Designing a minibinder against a DUF3310 domain-containing protein

We start with a minibinder of 74 residues that lays a three-stranded sheet across the helices of its target, a DUF3310 domain-containing protein. The structures we discuss, and the effects of each sequence change, are computed rather than measured.

The target sequence is: MADDPINPKHYAGTECAEIGERLTGNSYQVLKYNWRLGKKDAATIELGKSIWYLDREIELAWAGWRPPTALVLPTDAWFYERYRHRDDHVQAVAINLINWNRHGDRDCLHILRAELTKLHHTLEENN

The starting design is: MRRDKAQLEIYPSEDPDKLAIQIKVTDEDDDGKSMFYLLKVRRSMDKGEMKEAVAKFLRKQGIDAEIEAIAVER

In silico complex, binder last:
């Protein structure tokens, strides 16, 4: 068998990748940068990158684009069985991204954008 | 008997006749587990009607929760 491309480094990004690789590219970037928000200053930078990718997705959605309907997405049950113990931020980010990809519901993007803005404001105030 | 707790955040919707409610349900047993849901409701609903709609929605999910708070987001 040729080199199996199904992630020979399966432990690297296994949790985040299990969700993100099922999403659109911009959604995956948003999830990725929120999955492991770092220390104070690093978290601010990562959040800014996350917002940039989210704004890219919002711009596409504004122009009428929607995620492909053929995507095979995590179910809510699967997600909560595995990740209910994650902090509220990661859960909210993930669920809104999954629902955006599942339903093409732009409200999910706007809700997420509002949440990231609020967190960014909180991080700036705590500096 | 104490129920799970739910917090509601109300967001505008692109549908001018609706609001979007993000529902955070927290398990009361202190293990810190939360679950998030999205429910869209008519824009004309007042807060009492929203609480009733959310409670009914959660009951269909098998969740009996007390609505603790309602916050409006921009």
């Amino acid at each position: 068998m040729a080199d199996d491309p199904i992630n020979p480094k399966h432990y690297a990004g296994t949790e985040c990748a299990e969700i993100g690789e099922r999403l659109t590219g911009n959604s995956y970037q948003v999830l990725k940068y929120n999955w492991r928000l770092g220390k104070k200053d690093a978290a601010t930078i990562e959040l800014g990158k996350s917002i940039w990718y989210l704004d890219r997705e919002i711009e596409l959605a504004w122009a009428g684009w929607r995620p492909p309907t053929a995507l095979v997405l995590p179910t809510d049950a699967w997600f909560y069985e595995r990740y209910r113990h994650r902090d509220d931020h990661v859960q909210a980010v993930a669920i809104n991204l999954i629902n955006w990809n599942r339903h093409g519901d732009r409200d999910c993007l706007h809700i997420l954008r509002a949440e990231l803005t609020k967190l960014h404001h909180t991080l700036e105030e705590n500096n | 008997m104490r129920r799970d707790k739910a917090q509601l955040e109300i967001y505008p919707s692109e549908d001018p006749d609706k609001l979007a409610i993000q529902i955070k349900v927290t398990d009361e047993d202190d293990d810190g587990k939360s679950m998030f849901y999205l429910l869209k409701v008519r824009r004309s609903m007042d807060k009492g009607e929203m609480k009733e709609a959310v409670a009914k929605f959660l009951r269909k999910q098998g969740i009996d929760a007390e609505i603790e708070a309602i916050a409006v987001e921009r």

The binder's third strand makes much of the contact. Its Lys33 lies against the target's Arg84 and His85, its Met35 against Tyr80, and its Phe36 against Asp88, Gln91 and Ala92, while its Lys40 forms salt bridges with Asp105 and Asp107. From the second strand, Lys24 pairs with the target's Asp88. From the first, Tyr11 rests on the target's Ile111 and Ala114 and hydrogen-bonds to Glu115. Each trial modifies the best design so far, which we will call the current lead.

Trial 1. For predicted binding to the target, Leu38→Asn is beneficial. On the third strand, leucine leans on the target's Ile111, whereas asparagine hydrogen-bonds to the target's Asn96 and Asn99. An amide can both donate and accept hydrogen bonds, which probably suits this polar patch better than a hydrocarbon does. We carry Asn38 forward.

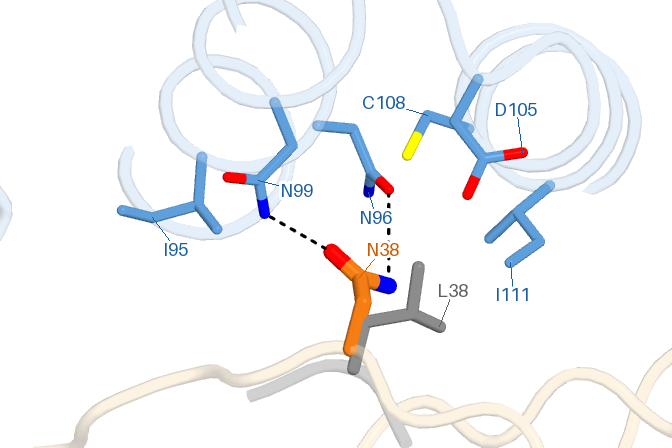
Leu38→Asn near the target's Asn96, Asn99 and Ile111, with the old side chain gray, the new one orange and target residues blue. In every panel, a dashed line is a polar contact in that particular model; some don't hold up in repeat predictions, and the text doesn't count them.

Trial 2. If Glu14→Leu, Lys24→Ile, Asp27→Asn and Phe36→His are introduced, the prediction for binding is severe impairment. The first three remove salt bridges to the target's Arg106, Asp88 and Arg84, respectively. His36 stays roughly where phenylalanine sits and adds a hydrogen bond to the target's Asp88. The lost charge pairs are a plausible cause, though we cannot single out one replacement. The current lead stands.

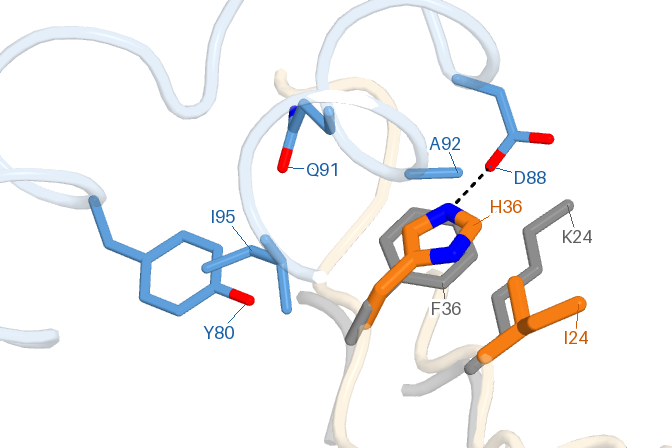
Phe36→His and Lys24→Ile, with the target's Tyr80, Asp88, Ala92 and Ile95.

Trial 3. When Glu9→Gln, Gln22→Leu, Ser34→Thr and Asp46→Thr are modeled, the complex is stabilized. On the third strand, Thr34 keeps serine's hydrogen bond to the target's Asp88 and adds one to Gln91. On the first, Gln9 removes a negative charge near the target's Glu115, against which the binder's Tyr11 now settles. Either change could help. Position 22 only grazes the target before and after, and position 46 makes no lasting contact. All four replacements are kept.

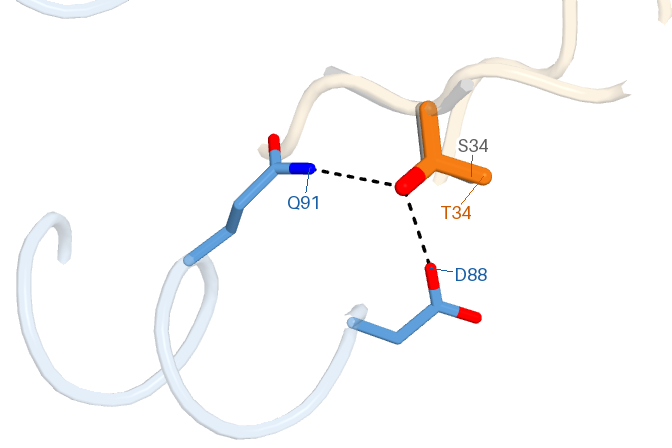
Ser34→Thr beside the target's Asp88 and Gln91.

Trial 4. For binding, Thr34→Ser with Asn38→Leu is predicted to be very harmful. Both restore starting residues. Ser34 loses the hydrogen bond to the target's Gln91, and Leu38 gives up those to Asn96 and Asn99 to return to Ile111. This agrees with trial 1, but leaves the separate worth of threonine unknown. We keep Thr34 and Asn38.

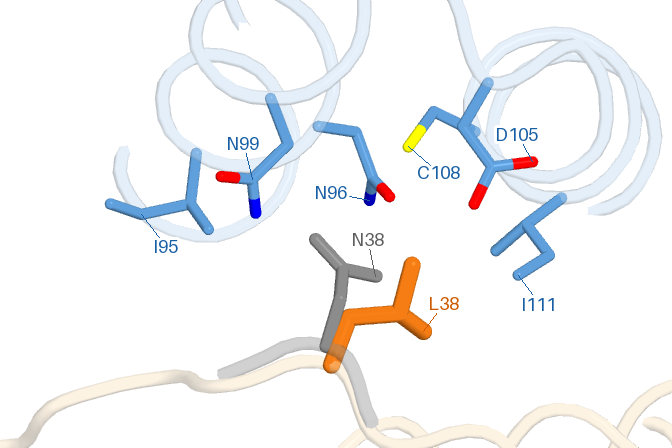
Asn38→Leu among the target's Asn96, Asn99 and Ile111.

Trial 5. If Leu39→His and Ala53→Asp are introduced, the computed verdict for binding is improvement. Neither position, one on the third strand and one in the binder's helix, holds a contact with the target before or after. The neighboring Asn38 now fits against the target's Asn99, but the contacts do not really explain the gain. Both replacements join the current lead.

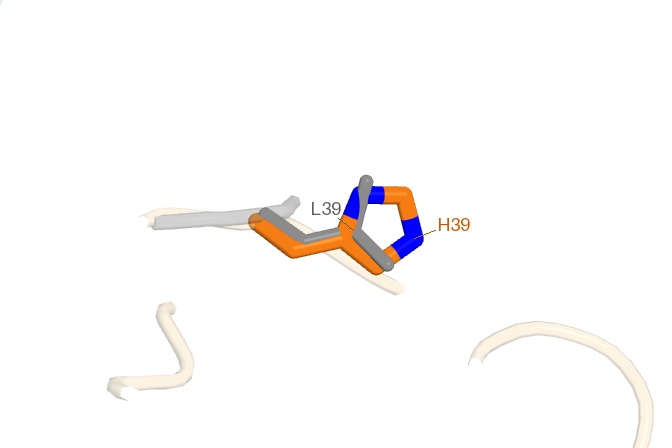
Leu39→His, with no target residue close enough to be drawn.

Trial 6. When Tyr11→Leu, Lys40→Val, Glu73→Ser and Arg74→Met are modeled, the complex is greatly destabilized. The variant cannot be placed reliably on the target, so we can only reason from the old contacts. Leucine cannot make Tyr11's hydrogen bond to the target's Glu115, and valine cannot make Lys40's salt bridges to the target's Asp105 and Asp107. Those losses are reasonable suspects, and we discard the whole set.

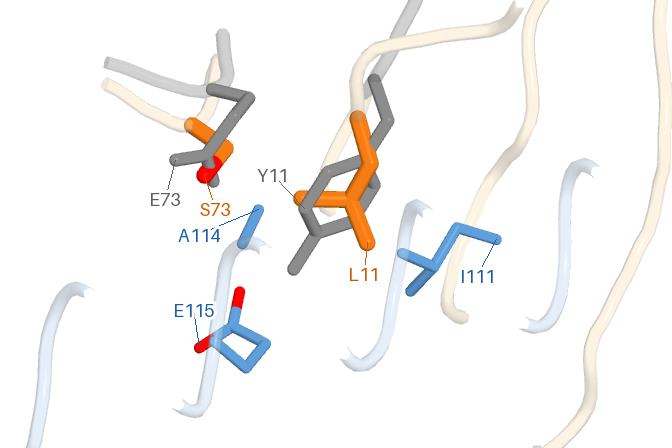
Tyr11→Leu and Glu73→Ser near the target's Ile111, Ala114 and Glu115.

Trial 7. For predicted binding, Glu14→Leu with Lys33→Ala is beneficial. In its loop, Leu14 gives up a salt bridge to the target's Arg106 and a hydrogen bond to His110, yet still lies against both, and brings no negative charge toward Asp107. Ala33 still touches the target's Arg84, without lysine's positive charge. Next door, Thr34 trades its hydrogen bond to the target's Asp88 for a backbone-to-backbone one with Arg84. Relief of repulsion may help at either site. Notice that Leu14 also appears in trial 2, so a losing set need not condemn each member. Both replacements go forward.

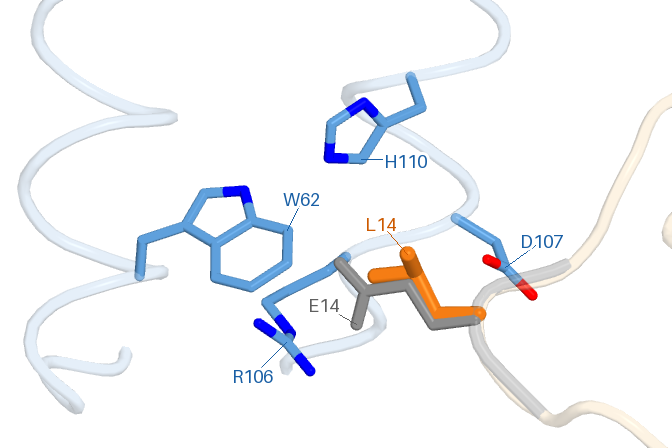
Glu14→Leu beside the target's Arg106, Asp107 and His110.

Trial 8. If Ala20→Leu, Asp27→His, Ala33→Asp and Asn38→Asp are introduced, we expect binding to be severely impaired. No dependable arrangement of the complex emerges. In the current lead, the small Ala20 sits against the target's Asp107, where leucine may not fit. Aspartate at 38 would also lose the amide's ability to donate hydrogen bonds to the target's Asn96 or Asn99. Both explanations are conjecture, and nothing is kept.

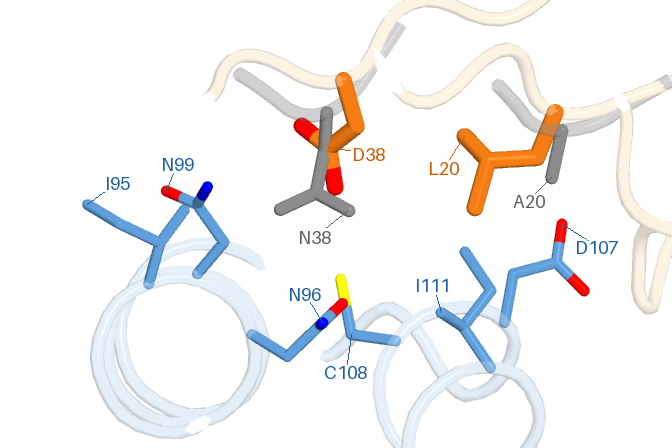
Asn38→Asp and Ala20→Leu, laid onto the earlier design's pose, with the target's Asn96, Asn99, Asp107 and Cys108.

Trial 9. When Ala33→Ile and Glu73→Tyr are modeled, the complex is strongly destabilized. Near the end of the binder chain, Tyr73 rests on the target's Ala114 and Lys118 and hydrogen-bonds to the backbone of Ala114, but the salt bridge to Lys118 is gone. Ile33 still touches the target's Arg84, which nevertheless loses its salt bridge with the binder's Asp30 and its backbone pairing with Thr34. The new contacts apparently do not repay these losses. The current lead stays.

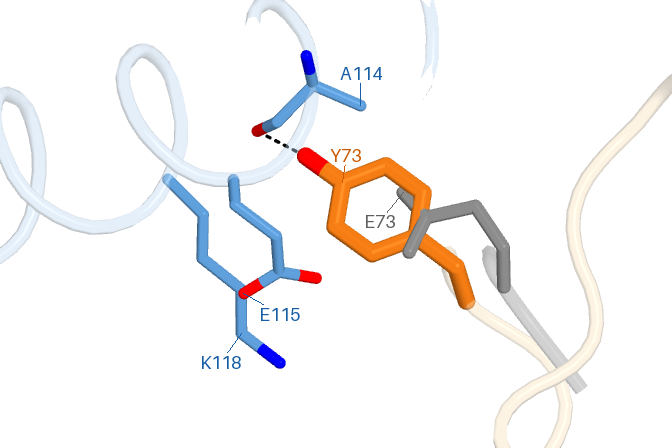
Glu73→Tyr with the target's Ala114, Glu115 and Lys118.

Trial 10. For binding, the combination of Leu22→Phe, Lys24→Glu, Asp30→Ser and Ala33→Arg is predicted to be very harmful. Phe22 makes fuller contact with the target's Ala92, Asn96 and Ile111, but consider the charges. Glu24 turns an attraction to the target's Asp88 into a repulsion. Ser30 drops the salt bridge to the target's Arg84, and Arg33 sets a positive charge beside that same arginine. The mismatch probably contributes, and we adopt none of these.

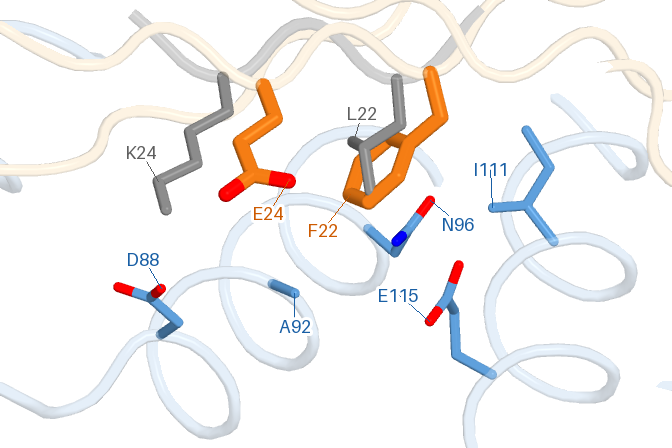
Leu22→Phe and Lys24→Glu near the target's Asp88, Ala92, Asn96 and Ile111.

Trial 11. If Leu22→Gln and Met35→Leu are introduced, the computed verdict for binding is a large impairment. Position 22 merely brushes the target with either residue. Met35, however, spreads across the target's Asp76, Phe79, Tyr80 and Ile95, and leucine reaches only Tyr80. Methionine's long, flexible chain seems to follow this surface better, although Gln22 may share the blame. Neither replacement is retained.

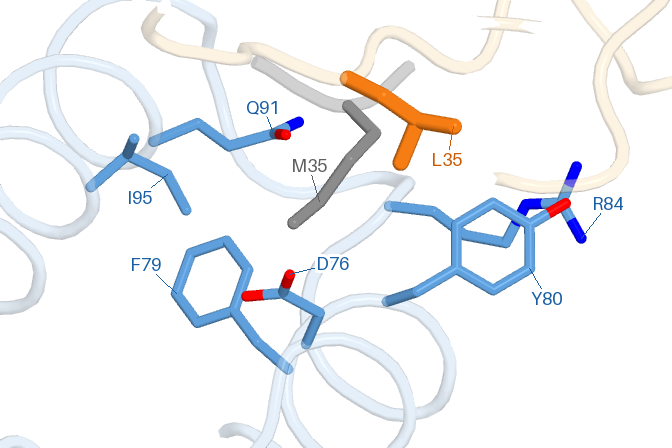
Met35→Leu with the target's Asp76, Phe79, Tyr80 and Ile95.

Trial 12. When Asp30→Arg and Glu73→Arg are modeled, the complex is destabilized. Both reverse a charge in a binder loop. At 73 we get an exchange: arginine pairs with the target's Glu115 and faces a like charge in Lys118, the opposite of glutamate's situation. At 30, the salt bridge to the target's Arg84 simply becomes a repulsion, making this the likelier cause. Both acidic residues stay.

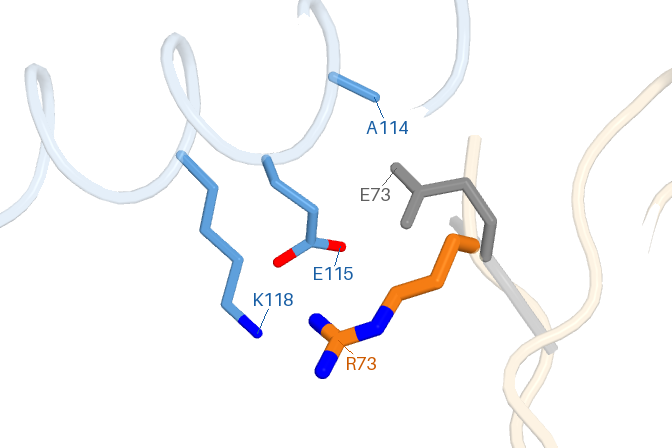
Glu73→Arg beside the target's Ala114, Glu115 and Lys118.

Trial 13. For predicted binding, Ala33→Lys, Asn38→Leu, Lys60→Arg and Gln61→Asn are together very harmful. Leu38 now lies against the target's Ile95, Asn96 and Asn99, but its side chain cannot hydrogen-bond to them. Lys33 returns a positive charge to the vicinity of the target's Arg84, whose backbone pairing with the binder's Thr34 disappears. Helix positions 60 and 61 have no stable contact either way, so suspicion falls on the strand replacements. The current lead is unchanged.

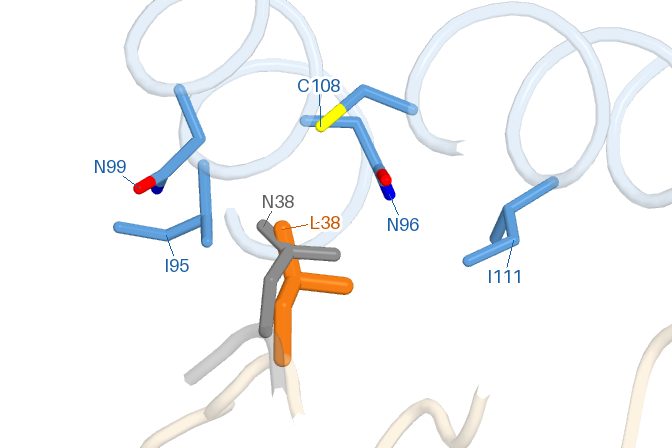
Asn38→Leu with the target's Ile95, Asn96, Asn99 and Cys108.

Trial 14. If Lys24→Arg is introduced, the prediction for binding is essentially no change. Arginine lies against the target's Asp88 and forms a salt bridge with it, just as lysine does. This suggests that either long, positive side chain serves here. With no clear gain, Lys24 remains.

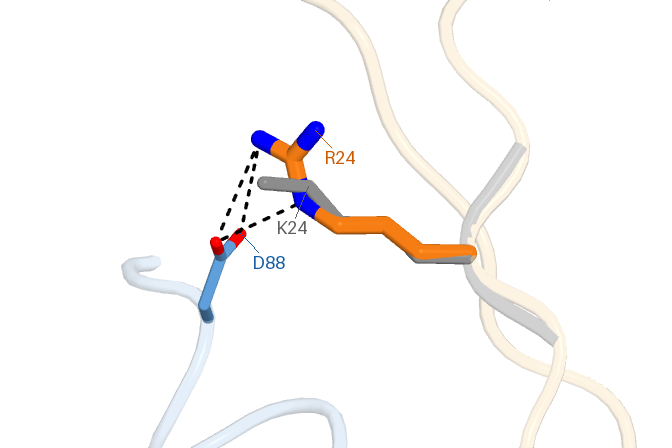
Lys24→Arg next to the target's Asp88.

Trial 15. When Leu22→Tyr is modeled, the complex is greatly destabilized. This second-strand leucine only skims the target's Ala92, Asn96 and Ile111, while tyrosine presses on Ala92 and Ile111. Elsewhere, the binder's Tyr11, Lys24 and Met35 lose their packing against the target's Glu115, Asp88 and Phe79, respectively. The ring may act as a wedge, gaining contact locally while disturbing the fit across the sheet. We keep Leu22.

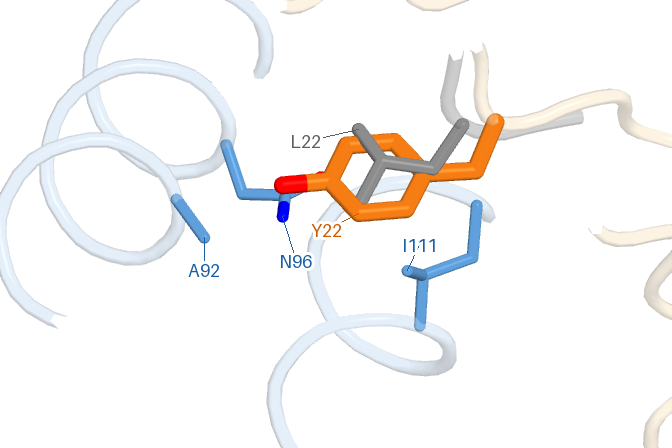
Leu22→Tyr facing the target's Ala92, Asn96 and Ile111.

Trial 16. For binding, Ala33→Asn with Asp53→Asn is expected to be very harmful. Asn33 keeps the contact with the target's Arg84 and adds a hydrogen bond to His85. However, the binder's Lys24, Met35 and Asn38 no longer sit snugly against the target's Asp88, Asp76 and Cys108. A larger residue at 33 may shift the sheet. Position 53 makes no steady contact, but it changed in the gain of trial 5, so we cannot dismiss it. Both replacements are dropped.

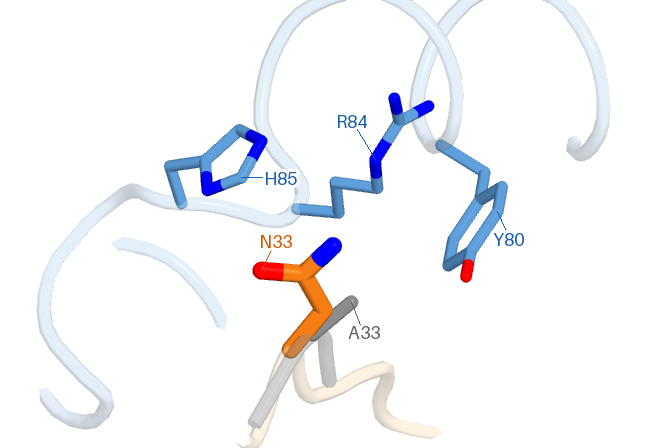
Ala33→Asn near the target's Tyr80, Arg84 and His85.

Trial 17. If Ala33→Lys and Met35→Gln are introduced, the modeled verdict for binding is impairment. Lysine touches the target's Arg84 as alanine does, but glutamine keeps only Tyr80 of methionine's target partners. Its polar tip is plausibly a poor match for the target's Phe79 and Ile95, though the two effects cannot be separated. The current lead holds.

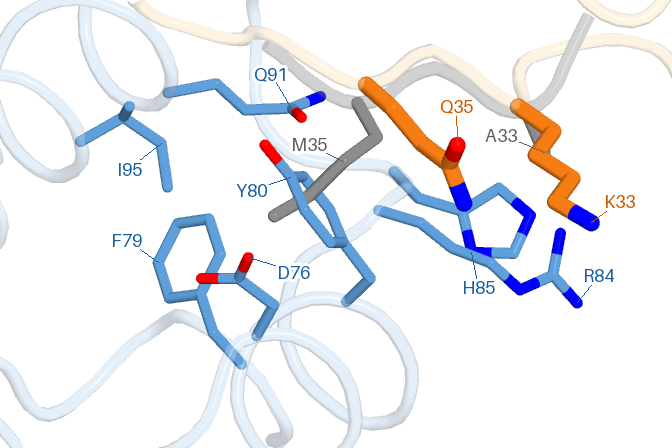
Met35→Gln and Ala33→Lys with the target's Phe79, Tyr80, Arg84 and Ile95.

Trial 18. When Ser13→Gln and Met35→Ile are modeled, the complex is strongly destabilized. Gln13 loses serine's hydrogen bond to the target's Asp107. In the same binder loop, Leu14 comes away from the target's His110, which gains a hydrogen bond to the backbone of the binder's Pro12. Ile35, like leucine and glutamine there, reaches only the target's Tyr80. Either replacement could be responsible, and neither is kept.

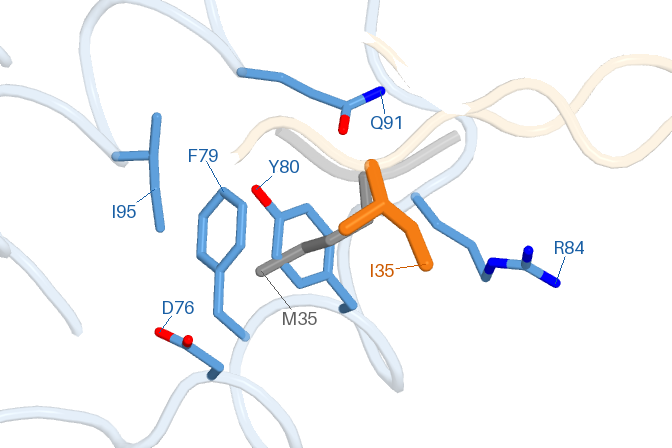
Met35→Ile among the target's Asp76, Phe79, Tyr80 and Ile95.

The best design overall is the one from trial 7, predicted to bind far better than the start. It carries Glu9→Gln, Glu14→Leu, Gln22→Leu, Lys33→Ala, Ser34→Thr, Leu38→Asn, Leu39→His, Asp46→Thr and Ala53→Asp, and its interface is modeled with confidence.

Its sequence is: MRRDKAQLQIYPSLDPDKLAILIKVTDEDDDGATMFYNHKVRRSMTKGEMKEDVAKFLRKQGIDAEIEAIAVER

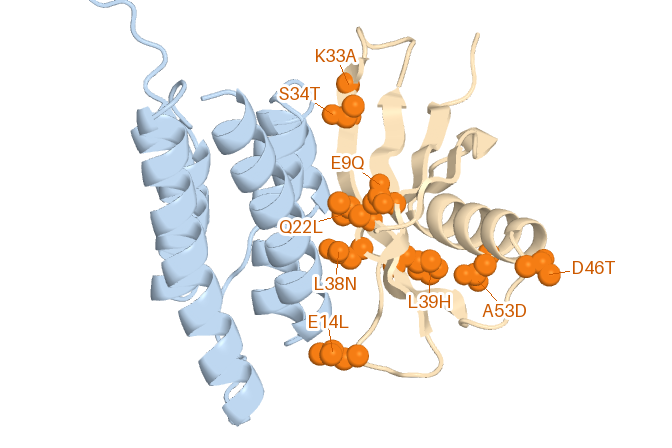
The whole final complex, with the target pale blue, the binder pale orange and the side chains that differ from the start as orange spheres.

So what does this target want from a binder? The predictions favor a third strand matched closely to the surface beneath it. The clearest case is a neutral amide at 38, facing the target's Asn96 and Asn99. From combined replacements, and so less certainly, they favor a small alanine at 33 by the target's Arg84, threonine at 34 bonding to Gln91, methionine at 35 reaching Phe79 and Ile95, and phenylalanine at 36 over Ala92.

Around that strand, the predictions favor complementary charges: lysine or arginine at 24 for the target's Asp88, lysine at 40 for Asp105 and Asp107, and acids at 30 and 73 for Arg84 and Lys118. The binder's Tyr11, Ser13 and Leu14 complete the interface along the target's stretch from Arg106 to Glu115.

The predictions disfavor an aromatic ring at 22 and, more tentatively, anything larger than alanine at 33, substitutes for methionine at 35, and like charges facing the target's Arg84 or Asp88. Judge each new contact by what happens to the rest of the interface, because several variants here gain one locally and are still predicted to bind much less well.